Designing a minibinder against gluconokinase

The target is gluconokinase from Pseudomonadota, an enzyme that phosphorylates gluconate. The site combines a glycine-rich loop, an acidic patch and neighboring stretches of nonpolar and basic side chains. All structures and binding outcomes here are computed predictions, not measurements.

Target sequence: MTAKPANAPLIIIVMGVSGCGKSSVASQLATDLKGHFKDGDELHPASNIDKMAAGTPLSDEDRQPWLEDVARYAASQAQTHGICVIACSALKQTYRQTLSTAGNVVFVFLEGSQEMIGSRMSRREGHFMPDSLLLSQFAALEDPRKEDNVVTVSIEDDIPTISHNAVLALRKHGFWPAPA

Starting binder sequence: RELSPAGRRLLETIVADGFDMPGNLDDVIDFFAEPRIRALIDSPDPADRRRAFELFLRWRREWRERH

Modelled complex:
């Protein structure tokens, strides 16, 4: 028998619409699993930053190089740390396909109703917010729940509980600990 | 404080692109409405607008570290 194999590198992508708590959950989950956390939004190339700063949303052509960079970063960090946890919205299936090229990737989909996420996003009366913007996020979301490498976790609890539930879901479905 | 038209467009863009919101939207509005940040957002110079975005990303990271 060889020595006990180390767990294979694991990449976890915490996904969901804007306002669902992706980076807070991803940060807590990385702590709980003793992995490395990264906010995928911080990996945009300068050309994407310039476009967004000018008030222009990104196209899929703009996103593709960014998603490839996220995948490369995640693969490298998972190799170094065993587990890398990335916050990334990953709303479309083609984005998830690109991210999945990083290696052993599982998505944690943070699920919440439009009402719940909207109420968390604004507490002040009279601010515009943008049921229309949140609606556009939900419209862009291509339902990931039936995909083989996705687990679904509700956002109805506090961050530590959501993270704990993510760990339970990952174990239940055989994603964590990663098979050697 | 109140968002300028450019600040409103920037907020709409970051939501459309799926950026995470630390705390809630009111906190982000307050950040973009801060006089120094607003001046960068409203500047005709693209470098100033990029600077405002870079400050927003730093602010998000720091907020998460505090909370």
């Amino acid at each position: 028998m060889t020595a006990k194999p180390a767990n294979a590198p694991l990449i976890i992508i915490v996904m969901g619409v804007s306002g669902c708590g992706k980076s807070s959950v991803a940060s807590q989950l990385a702590t709980d699993l003793k992995g490395h956390f990264k906010d995928g939004d911080e990996l945009h190339p300068a050309s994407n930053i310039d476009k967004m700063a000018a008030g222009t949303p990104l196209s899929d052509e703009d996103r593709q190089p960014w998603l490839e960079d996220v995948a490369r970063y995640a693969a490298s960090q998972a190799q170094t740390h065993g587990i890398c946890v990335i916050a990334c919205s990953a709303l479309k299936q083609t984005y998830r396909q690109t991210l999945s090229t990083a290696g052993n990737v599982v998505f944690v989909f943070l699920e919440g109703s439009q009402e719940m996420i909207g109420s968390r996003m604004s507490r002040r009366e009279g601010h515009f917010m943008p049921d229309s913007l949140l609606l556009s996020q939900f419209a862009a979301l291509e339902d990931p729940r039936k995909e083989d490498n996705v687990v679904t976790v509700s956002i109805e609890d506090d961050i530590p509980t959501i993270s704990h539930n993510a760990v339970l879901a990952l174990r239940k479905h055989g994603f964590w600990p990663a098979p050697a | 404080r109140e968002l300028s038209p450019a600040g409103r467009r920037l907020l709409e863009t970051i939501v459309a692109d799926g950026f995470d919101m630390p705390g809630n939207l009111d906190d982000v509005i307050d950040f973009f409405a801060e006089p120094r940040i607003r001046a960068l957002i409203d500047s005709p110079d693209p470098a100033d607008r990029r600077r405002a975005f870079e400050l927003f990303l730093r602010w998000r990271r720091e907020w998460r570290e505090r909370h």

The 67-residue binder meets the target through its first, second and fourth helices and the loop after its first helix. Each variant carries several binder mutations and is compared with the current lead, initially the starting design.

The variant with L to S at position 10, L to M at 11, N to K at 24 and R to Y at 50 is predicted to lose much affinity. In the binder's fourth helix, R50 forms a salt bridge with target D50, whereas tyrosine only rests against target A46 and I49. Binder positions 11 and 24 also loosen their hold on target F128 and M121, respectively, so the lost charge pair is just one plausible cause.

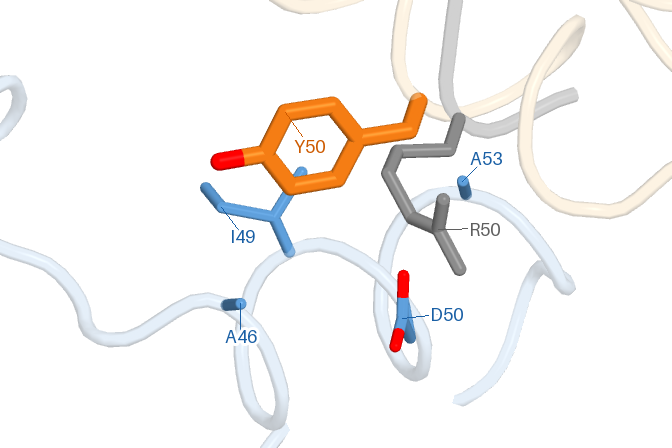
R to Y at binder position 50 near target A46, I49 and D50, with the old side chain gray, the new one orange and target residues blue. Throughout, dashed lines are the polar contacts of just the one model drawn; the text goes by what most predictions agree on, which may be fewer bonds.

With R to Q at position 50, R to E at 60 and R to I at 64, the binder is predicted to bind much worse. Glutamine keeps only a hydrogen bond to target D50. Binder E60 brings negative charge beside target D39 and D41, formerly its salt-bridge partners, and I64 cannot pair with target D39 or E42. The fourth helix appears to need positive charge against this acidic surface.

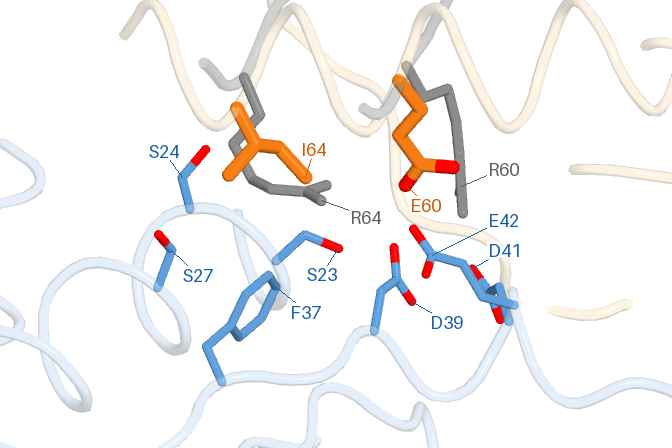
R to E at position 60 and R to I at 64, near target D39, D41 and E42.

Consider L to N at position 25, R to V at 49 and R to A at 64, which together are predicted to weaken binding greatly. In the second helix, binder N25 keeps the backbone hydrogen bond to target M121 but loses leucine's contact with M129. Binder V49 still touches target A53, while A64 gives up target F37 and two salt bridges. Lost nonpolar contact and lost charge may both contribute.

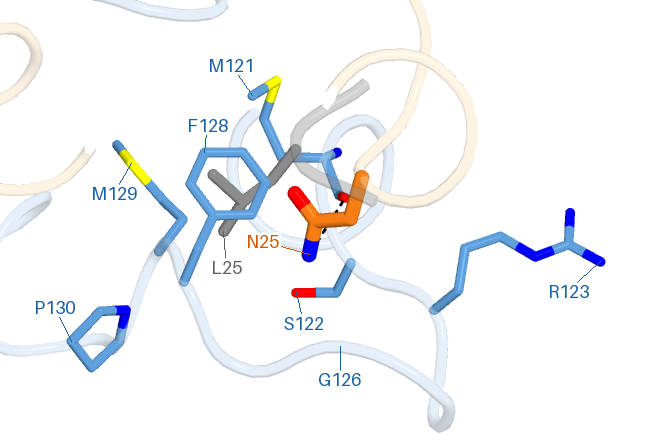
L to N at position 25, near target M121, F128 and M129.

The variant with R to E at position 8, D to E at 20, N to H at 24 and L to V at 25 brings no predicted gain or loss. In the binder's loop, the longer E20 forms a salt bridge with target K22 and hydrogen bonds to the backbone of G19, G21 and K22. Binder H24 and V25 reach target R123, but position 8 leaves target F128 and the binder's D30 loses its bridge to target R124. These changes may cancel, and the lead stands.

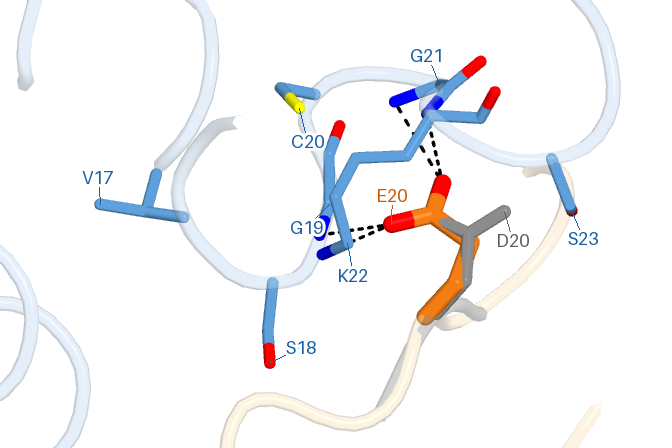
D to E at position 20, beside target G19, G21 and K22.

The variant with D to E at position 17, N to Y at 24 and L to I at 25 gains predicted affinity and becomes the current lead. At the end of the first helix, binder E17 preserves the salt bridge to target R63 and the hydrogen bond to the L58 backbone. Binder Y24 spreads across target R120, M121 and R123, where asparagine covered only M121, and I25 retains the backbone bond to M121. The ring's broader contact is a likely benefit, though it is not tested alone.

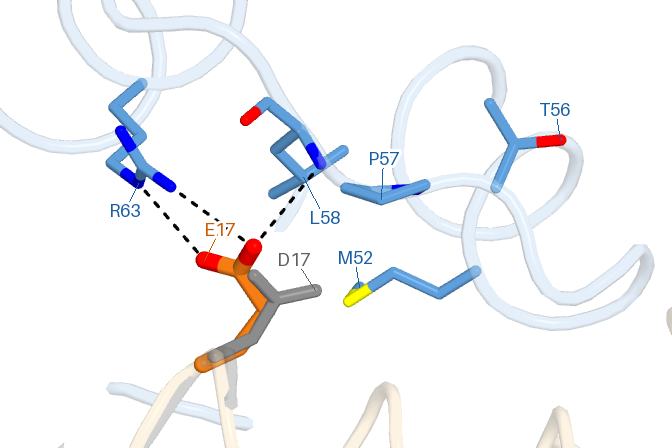
D to E at position 17, near target M52, L58 and R63.

With A to N at position 16, D to T at 20 and F to Y at 53, the binder is predicted to bind worse. Binder N16 adds a hydrogen bond to target S136, but T20 exchanges the bonds to the backbone of target G21, K22 and S23 for one to D39. Binder Y53 loses contact with target A53. A row of backbone amides suits a carboxylate, which may explain part of the decline.

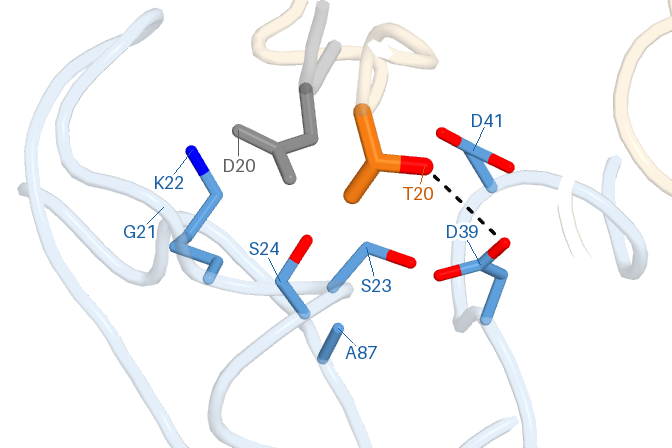
D to T at position 20, near target K22, S23 and D39.

Consider E to W at position 17, F to Y at 19 and L to H at 57, a combination expected to worsen binding. Binder Y19 adds a hydrogen bond to the target's D41 backbone, and H57 settles against target E42. Tryptophan reaches target H44 and N48 but forfeits the polar links to R63 and L58. The added surface apparently does not repay that loss.

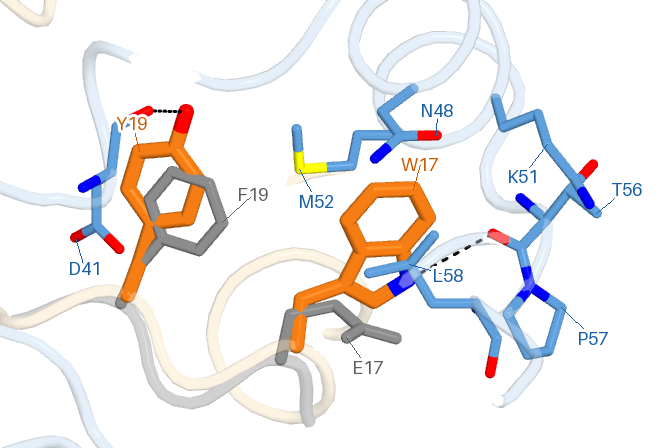
E to W at position 17 and F to Y at 19, near target D41, N48, M52 and L58.

The variant with E to N at position 17, I to L at 25 and R to S at 38 is dropped, with far weaker predicted binding. Binder N17 still reaches target L58 and R63, but a neutral hydrogen bond replaces the salt bridge. Position 25 returns to its starting leucine, and position 38 has no stable target contact either way. The missing charge is a likely factor, although the contacts hardly explain so large a fall.

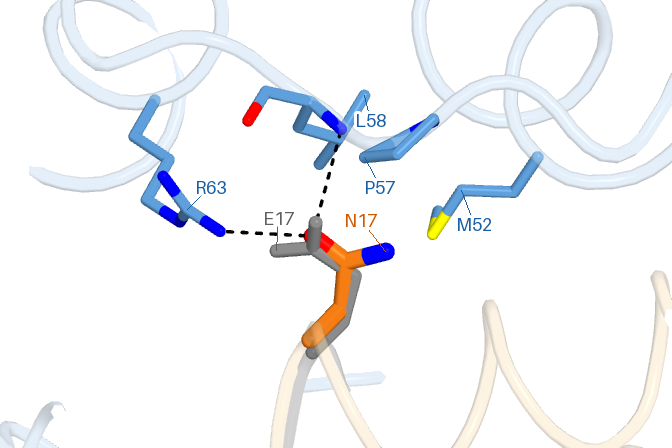
E to N at position 17, near target L58 and R63.

The variant with R to Q at position 9, E to K at 17, R to F at 49 and F to H at 53 loses much of its predicted affinity. No reliable bound arrangement emerges, so its contacts are unknown. Binder K17 would face the like-charged target R63, and H53 would put a more polar ring where phenylalanine covers target I49, M52 and A53.

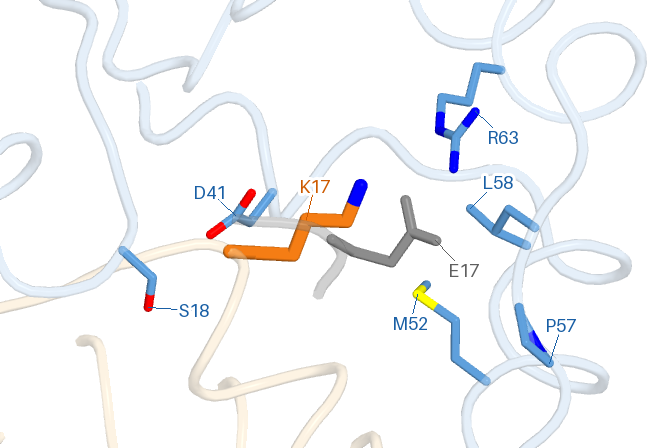
E to K at position 17, overlaid on the lead's pose near target L58 and R63.

With A to V at position 16, F to R at 19 and R to Y at 49, the binder is expected to bind much worse. Again its placement is uncertain. In the lead, binder F19 nestles against target D41, H44 and M52, and a flexible, charged arginine may be a poor substitute for that ring. The other mutations, at positions touching target Q137 and A53, could also matter.

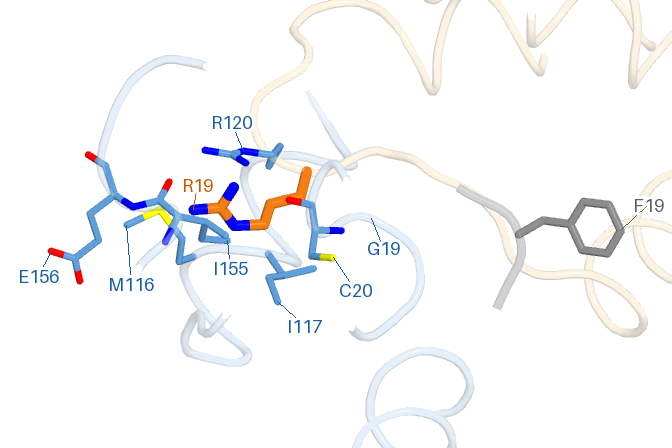
F to R at position 19, overlaid on the lead's pose, with target G19, C20 and R120 among the residues drawn.

Consider V to I at position 15, D to E at 20, E to Y at 54 and R to K at 60, which together improve predicted binding and give a new lead. Binder I15 adds target M129 to its contact with L133, and Y54 reaches target I49, where glutamate had no steady partner. Binder E20 gains the salt bridge to target K22, while K60 preserves those to D39 and D41. Since E20 also appeared in a neutral variant, the gain cannot be assigned to it alone.

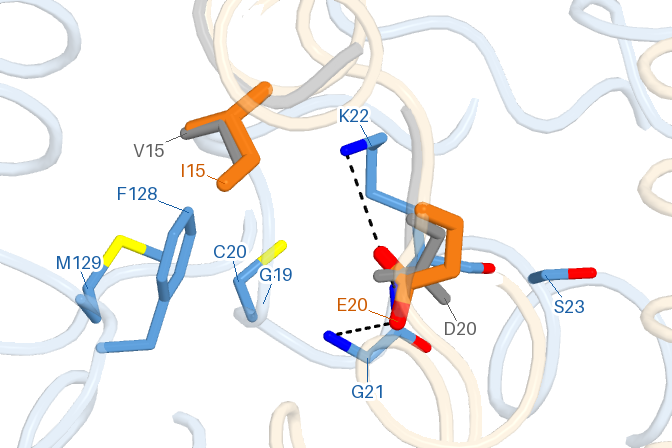
D to E at position 20 and V to I at 15, near target G21, K22 and M129.

The variant with R to T at position 8, Y to I at 24, R to L at 50 and Y to F at 54 is rejected, as its modeled binding is far weaker. Binder T8 picks up target F128, and F54 stays against I49. However, I24 merely grazes the target stretch that tyrosine covered, and L50 trades the bridge to target D50 for contact with I49. Those two losses seem the likeliest causes.

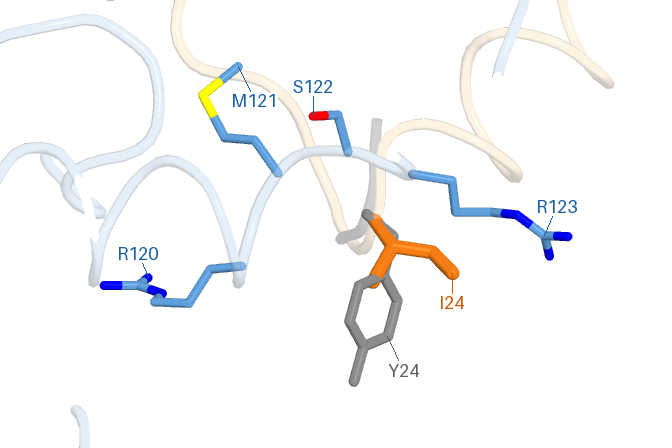
Y to I at position 24, beside target R120 through R123.

The variant with R to N at position 8, E to Q at 20 and R to L at 50 suffers a large predicted loss of affinity. Position 8 has no lasting contact before or after. Binder Q20, similar in size to glutamate but uncharged, disengages from the target's glycine-rich loop and K22, and the bridge to target D50 disappears again. The binder shifts, pulling its T13 off target G55, which suggests that these charges help position it.

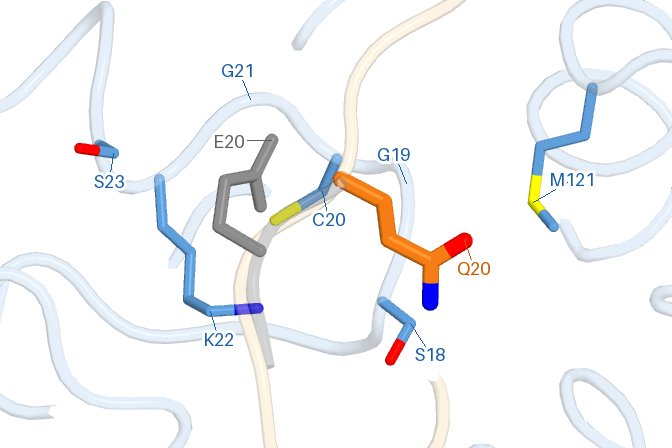
E to Q at position 20, near target G21, K22 and S23.

With E to D at position 17, Y to N at 24 and Y to E at 54, all returns to starting residues, the binder is predicted to bind worse. Binder D17 retains the links to target L58 and R63. By contrast, N24 touches only target R123, and E54 leaves target I49. This points toward the two tyrosines more than the length of the acid.

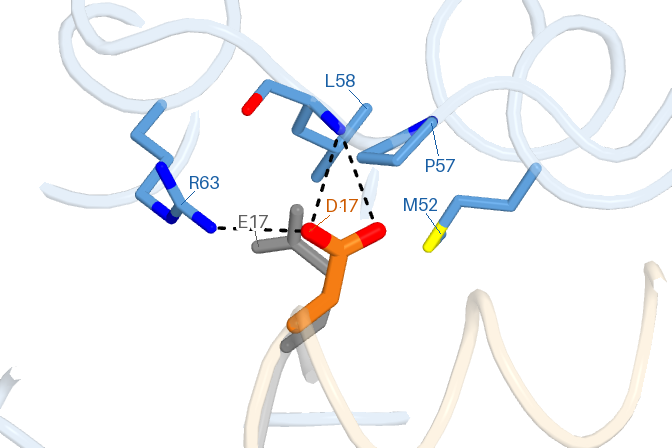
E to D at position 17, near target P57, L58 and R63.

Consider Y to F at position 24, Y to E at 54 and K to A at 60, which are predicted to weaken binding. Binder F24 covers the same target residues as tyrosine, suggesting that the ring supplies that contact. The decline more plausibly comes from E54 losing target I49 and A60 losing the bridges to target D39 and D41.

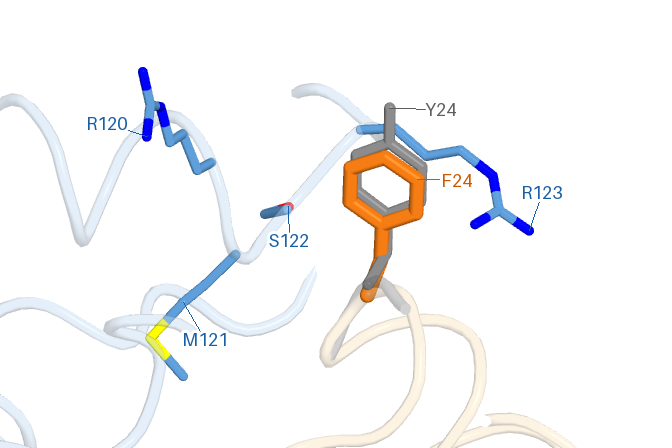
Y to F at position 24, beside target R120 through R123.

The variant with R to Q at position 9, Y to V at 24, R to H at 61 and R to D at 64 is set aside for weaker predicted binding. Binder Q9 gains a hydrogen bond to target G55 as T13 loses one, and V24 reaches only target M121. Binder H61 reduces the bridge with target E42 to a hydrogen bond, while D64 sits near the like-charged target D39. Less coverage and poorer charge matching probably combine.

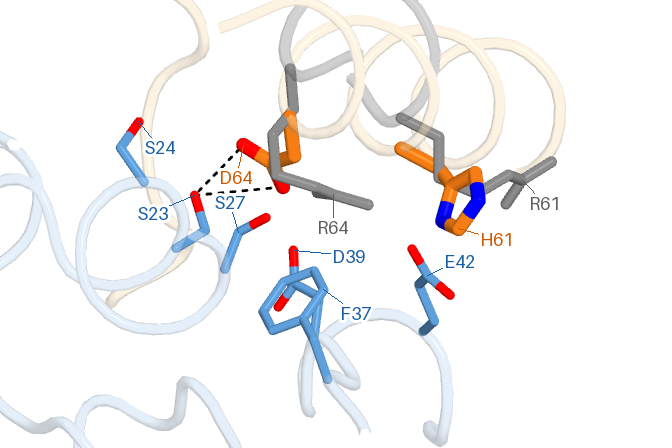
R to H at position 61 and R to D at 64, near target S23, D39 and E42.

The variant with R to K at position 8, E to K at 17, E to R at 20 and F to L at 53 loses a great deal of predicted affinity. It has no dependable modeled placement. Both binder acids become bases, which would be expected to repel target R63 and K22, and leucine removes the ring lying against target I49, M52 and A53.

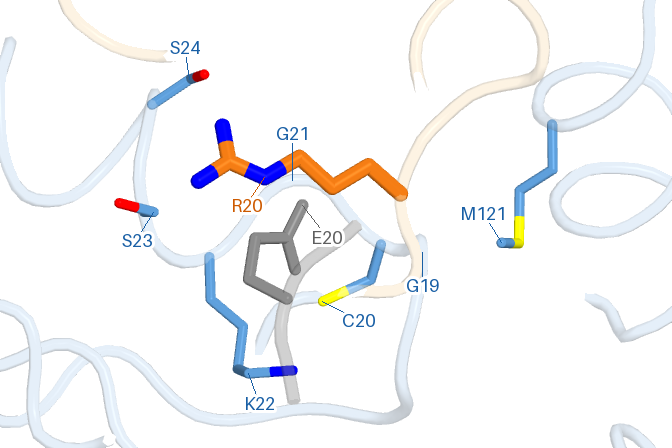
E to R at position 20, overlaid on the lead's pose near target G21, K22 and S23.

The best design overall is the current lead, which has a confidently modeled interface and is predicted to bind better than the start. It carries V to I at position 15, D to E at 17 and 20, N to Y at 24, L to I at 25, E to Y at 54 and R to K at 60.

Final binder sequence: RELSPAGRRLLETIIAEGFEMPGYIDDVIDFFAEPRIRALIDSPDPADRRRAFYLFLRWKREWRERH

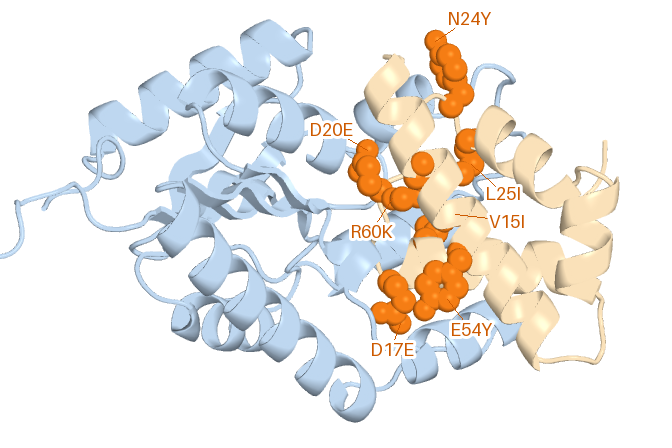
The final complex, with the target pale blue, the binder pale orange and side chains that differ from the start as orange spheres.

Against this target, the predictions favor acids at binder positions 17 and 20, facing target R63 and the loop around K22. They favor bases at binder positions 50, 60, 61 and 64, facing target D50, D39, D41 and E42. Aromatic rings suit binder position 19 against target H44 and M52, position 24 along R120 through R123, and positions 53 and 54 around I49. Isoleucines at binder positions 15 and 25 fit the target's M121, M129 and L133 surface. Because the mutations come in groups, each preference remains an inference. The predictions argue most consistently against neutralizing or reversing the paired charges, and against replacing the rings with smaller or charged side chains.